User: The target is a STAS domain-containing protein from Streptomyces: MSSVSGSDDRPSDPTRSHAAGLPYLSQHEQEGAWVVAVHGAFDSNSTPSLSAALEAGAASFSKVVVDAAGLTIADSTVLNVLLTFNRTAAARLYVARPAPPLRRVLELTGADTVLDIRPTVEDALAP
The starting binder is a nanobody: DVQLVESGGGLVQPGGSLRLSCAASESNISKHMWAWYRQGPGEQRELVAVILIDGYALYADSVKGRFTISRDNAKNMVYLLMSNLRPEDTAVYYCNRDLTGPWGQGTQVTVSS

In silico complex, binder last:
């Protein structure tokens, strides 16, 4: 079947945008802390990667910051990972920039009384 | 669709004890977090205790040392053992799956002064 038009370069499918599609995270050191930036919709299939990134940071840093601005959907397993890490890890956990849906969930559940929530990554990094 | 039934509330003297129960109709409860919340008269609902998926428990400062959350995975039951009760513990108590819903009808605890 050679009738496929040249490259099948369908325009990027808006419904598969990075923000609406597969979750991912990026990690880097910043100002002596480990910053984990999360993007997309995390659930029980993807939260093991988040847990691993947090534990990797705790192995070398006393401060770990989750930058949650890109987190568009989260289920209870994200909350479980954050709460578990907050209680068990040697490093201090900060959650920066929760998007409005996550911020509302944190407030409604009371998890914001247990987790250290910061409005910016800069605030989370501050001594 | 999960239905939650809280029970075990009642009228108790200060210093007394109660055990609240939460029956979940259809879930393998070990795959979820479970929490107890309470809402006093004219107040907003507040988190009292949570048991994480791995069984680790967290408590509000106001109840540490007096309340214990637990679960029985075989019976699909979540419990809140309340000891040394005070009038300020008077509230409707709710259990909740995964901290985000749904809510049951709650069970009233009244600590008479």
Where do they meet?

Model: On a mostly helical patch. Binder M33 in CDR1 rests against target S76, L79 and N80, while CDR2 covers target N80, L83, T84 and R87. CDR3 reaches target S76 and T109, and the framework meets target T109 and G110. All structures and outcomes here are computed, not measured.

User: The first trial changes the binder's N to T at position 28 and Y to D at position 56. What happens?

Model: N28 has no lasting target contact, and Y56 lies against target R87. The modelled interface improves, and both substitutions carry forward. T28 stays uninvolved, while D56 grazes target R87 and T88. An acid near arginine may help, but neither substitution is isolated.

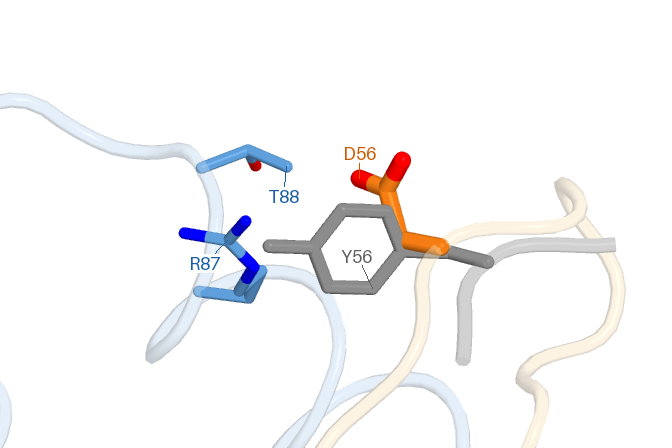
Y to D at position 56 near target R87 and T88, with the old side chain gray, the new orange and target residues blue. In every panel, a dashed line is a polar contact in that particular model; only those that persist from model to model count as bonds in the text.

User: What about L to I at position 52 with D to F at position 56?

Model: L52 touches target L83 and T84; D56 skims target R87 and T88. This is expected to be a weaker binder than the best design so far. In a shifted pose, I52 meets target L83, while F56 contacts target R87 and binder D54 forms a salt bridge to it. Binder Y37 loses its hydrogen bond to the target T109 backbone and M33 leaves target N80, perhaps outweighing the gains.

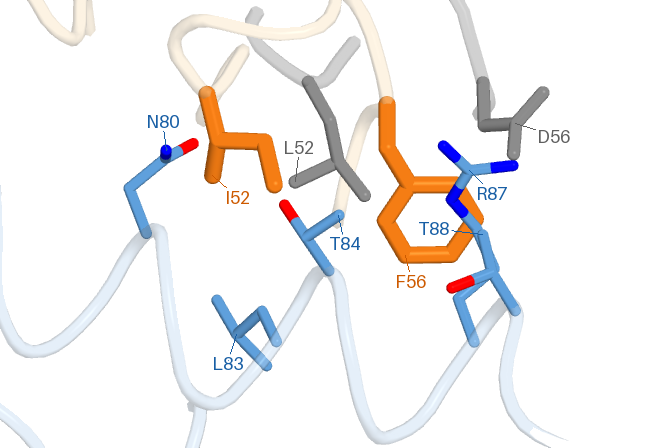
L to I at position 52 and D to F at position 56, near target L83, T84 and R87.

User: And M to V at position 33?

Model: M33 spans target S76, L79 and N80. The substitution is predicted to be strongly deleterious. No reliable pose emerges; valine may be too short to support this arrangement.

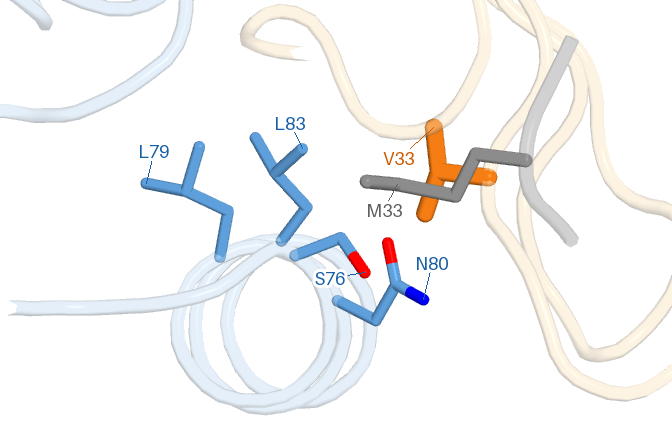
M to V at position 33, near target S76, L79 and N80.

User: M to I at position 33, D to F at position 56 and T to S at position 100?

Model: M33 contacts target S76, L79 and N80; D56 brushes target R87 and T88, and T100 brushes target S76 and T109. The modelled interface deteriorates. The nanobody docks differently, with I33 on target I73, F56 on target S76 and S100 free, so no single cause stands out.

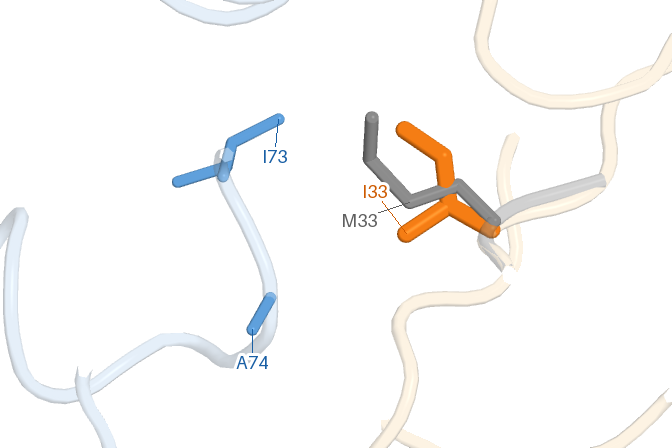
M to I at position 33 near target I73 and A74, with the old binder laid onto the new pose.

User: D to F at position 56 alone?

Model: D56 only just reaches target R87 and T88. A much weaker binder is expected, with no dependable placement. The starting design accommodates tyrosine here, so ring size alone does not explain it.

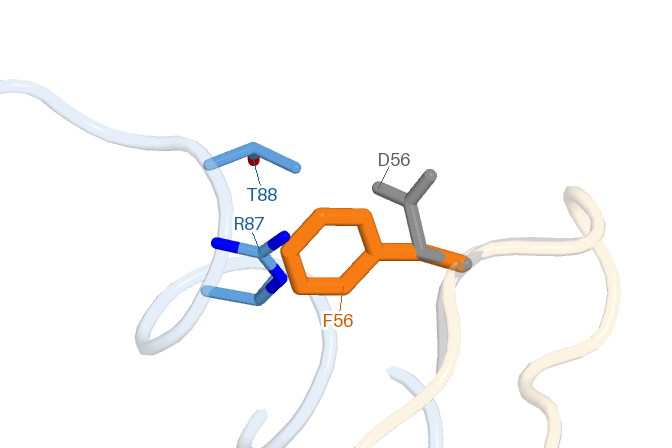
D to F at position 56 near target R87 and T88, overlaid on the earlier pose.

User: W to M at position 34 together with D to F at position 56?

Model: W34 makes no stable target contact, and D56 grazes target R87 and T88. The pair is predicted to be highly deleterious, leaving the pose uncertain. F56 does that by itself, so this says little about M34.

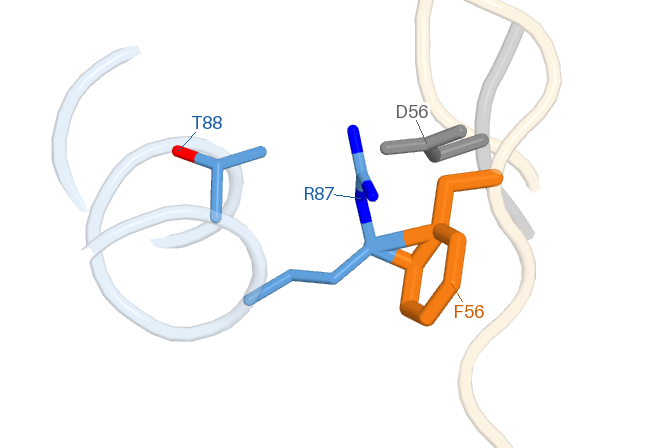
D to F at position 56, beside target R87 and T88.

User: M to F at position 33?

Model: M33 lies along target S76, L79 and N80. The modelled interface deteriorates sharply, and no clear pose remains. A rigid ring may fit poorly where flexible methionine sits.

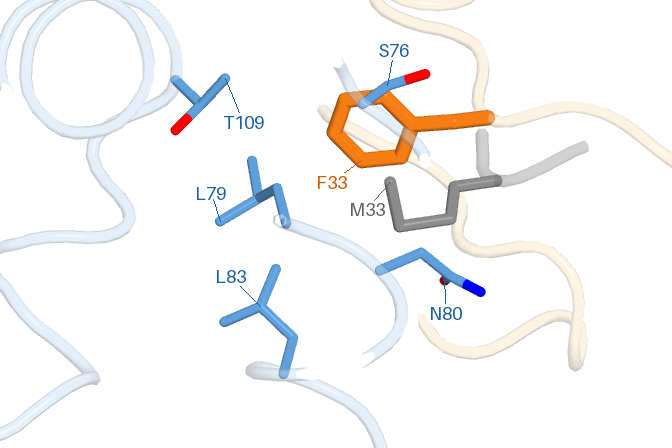
M to F at position 33, near target S76, L79, N80 and L83.

User: I to F at position 29 with M to I at position 33?

Model: I29 has no steady target partner, whereas M33 touches target S76, L79 and N80. This is expected to be a far weaker binder. Docking is unresolved; losing methionine's reach or reshaping CDR1 could each contribute.

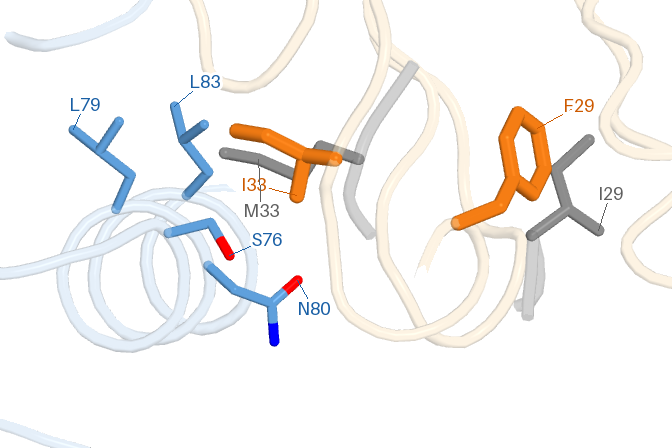
I to F at position 29 and M to I at position 33, with target S76, L79 and N80.

User: I to S at position 53 and L to N at position 99?

Model: I53 rests on target N80 and hydrogen-bonds to it through the backbone; L99 touches target T109. The prediction is strongly deleterious, without a trustworthy pose. Both substitutions replace hydrophobic side chains with polar ones, plausibly costing packing.

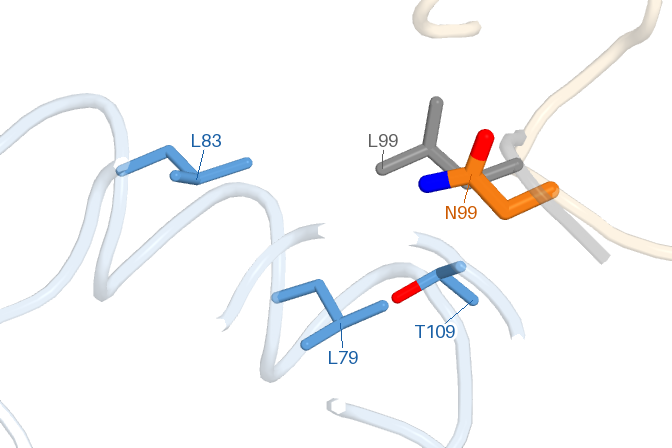
L to N at position 99 near target L79, L83 and T109, overlaid on the earlier pose.

User: L to I at position 52 by itself?

Model: L52 sits against target L83 and T84. The modelled interface deteriorates greatly, with no settled placement. Branching nearer the backbone may fit badly among the present neighbours.

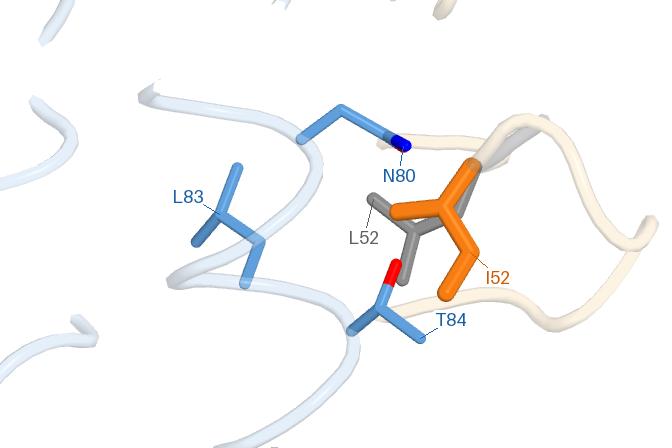
L to I at position 52, near target N80, L83 and T84.

User: M to V at position 33, L to I at position 52 and D to F at position 56 together?

Model: M33 covers target S76, L79 and N80, L52 covers target L83 and T84, and D56 skims target R87 and T88. This is expected to be a much stronger binder, and it becomes the best design so far.

The pose shifts, placing V33 on target S76, I52 on target L83 and F56 on target R87. Binder D54 gains a salt bridge to that arginine, while binder L47 and V50 reach target L108 and T109, respectively. Binder Y37 lets go of target T109, and L58 of target L83.

Each substitution alone is predicted to be strongly deleterious, and I52 with F56 also falls short while M33 remains. The smaller valine probably lets that pair settle into the shifted pose.

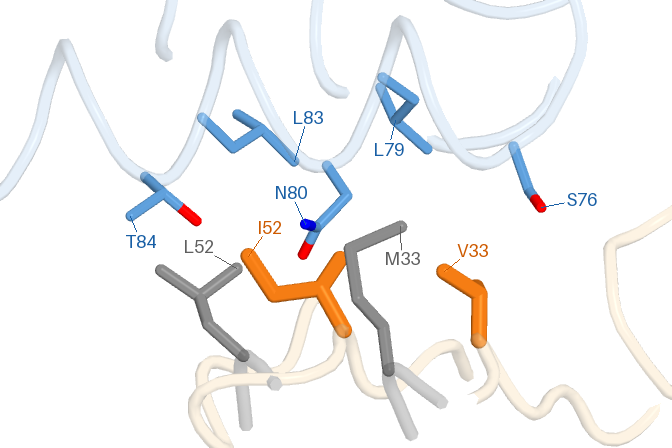
M to V at position 33 and L to I at position 52, near target S76, N80 and L83.

User: From there, F to L at position 56 and L to Y at position 58?

Model: F56 leans on target R87, and L58 on target A111. The modelled interface deteriorates severely, and the pose becomes uncertain. Leucine may miss the ring's broad contact with arginine, or tyrosine may crowd its neighbours.

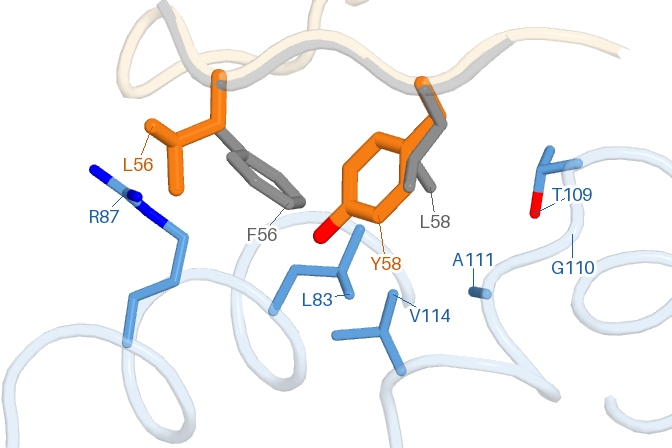
F to L at position 56 and L to Y at position 58 near target R87 and A111, overlaid on the earlier pose.

User: V to P at position 33, I to L at position 53 and F to S at position 56?

Model: The old residues contact target S76, N80 and R87, respectively. A far weaker binder is expected, with no reliable docking. Proline could distort the backbone and serine removes aromatic packing, but their effects cannot be separated.

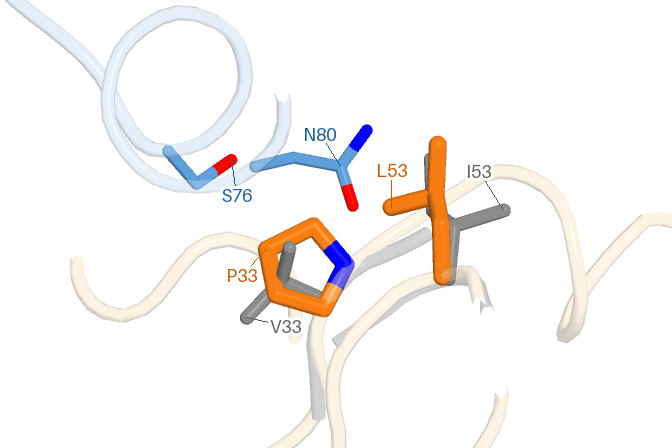
V to P at position 33 and I to L at position 53 near target S76 and N80, overlaid on the earlier pose.

User: I to D at position 53, D to E at position 54 and L to Y at position 99?

Model: I53 holds target N80, D54 pairs with target R87, and L99 now touches target S76. The set is predicted to be highly deleterious. No convincing pose appears; a partly buried charge, a displaced salt bridge or added bulk might be responsible.

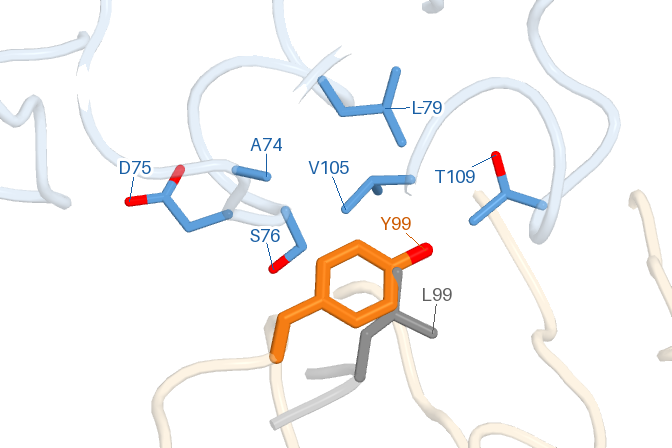
L to Y at position 99, near target S76, L79 and T109.

User: I to Y at position 53 with D to T at position 98?

Model: I53 engages target N80, and D98 hydrogen-bonds to target S76. The modelled interface deteriorates markedly, leaving placement unclear. Tyrosine may be too bulky, or threonine may fail to reproduce aspartate's bond.

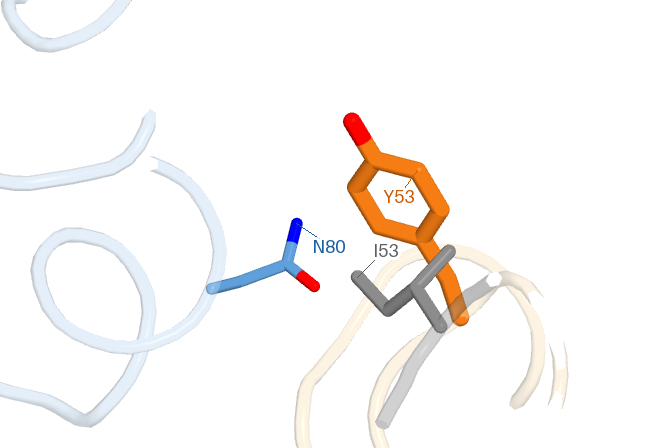
I to Y at position 53, beside target N80.

User: W to M at position 34 alone?

Model: W34 has no persistent contact with the target. The substitution is predicted to be beneficial and is kept. M34 has none either, so contacts do not explain the gain; it may adjust packing beneath CDR1.

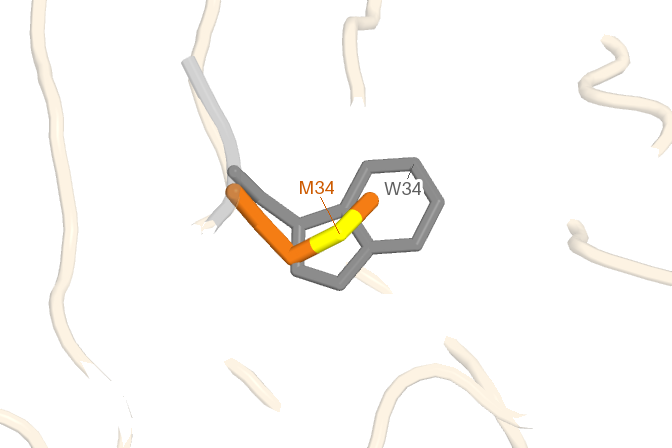
W to M at position 34, with no target residue close enough to draw.

User: Which design is best overall?

Model: The one carrying T28, V33, M34, I52 and F56, which has a confidently modelled interface and is expected to be a much stronger binder than the start: DVQLVESGGGLVQPGGSLRLSCAASESTISKHVMAWYRQGPGEQRELVAVIIIDGFALYADSVKGRFTISRDNAKNMVYLLMSNLRPEDTAVYYCNRDLTGPWGQGTQVTVSS

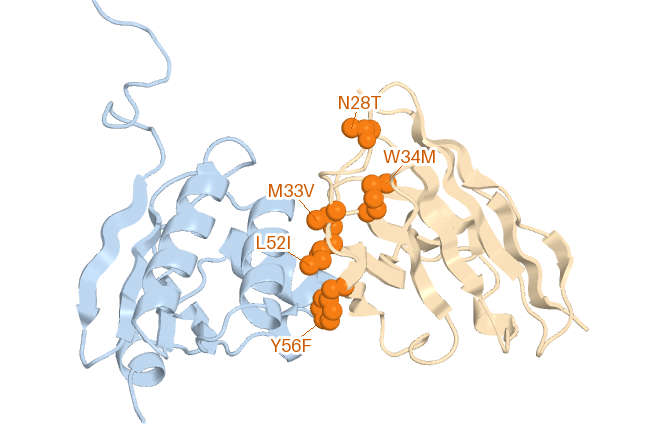
The final complex, with the target pale blue, the binder pale orange and side chains that differ from the start as orange spheres.

User: What does this target want from a binder?

Model: The predictions favor compact hydrophobic side chains and an aromatic ring, introduced together: binder V33 on target S76, I52 on target N80 and L83, and F56 across target L83, R87 and V114. Aliphatic binder residues L47, V50 and L58 cover the patch formed by target L108, T109 and A111. Polar links complete the fit, from binder I53's backbone to target N80, D54 to target R87 and D98 to target S76.

They disfavor phenylalanine at binder position 33, at least in the earlier pose, and making only part of the combined change at 33, 52 and 56. Replacing binder I53, D54, L58, D98 or L99 also looks risky, though that evidence comes only from grouped substitutions.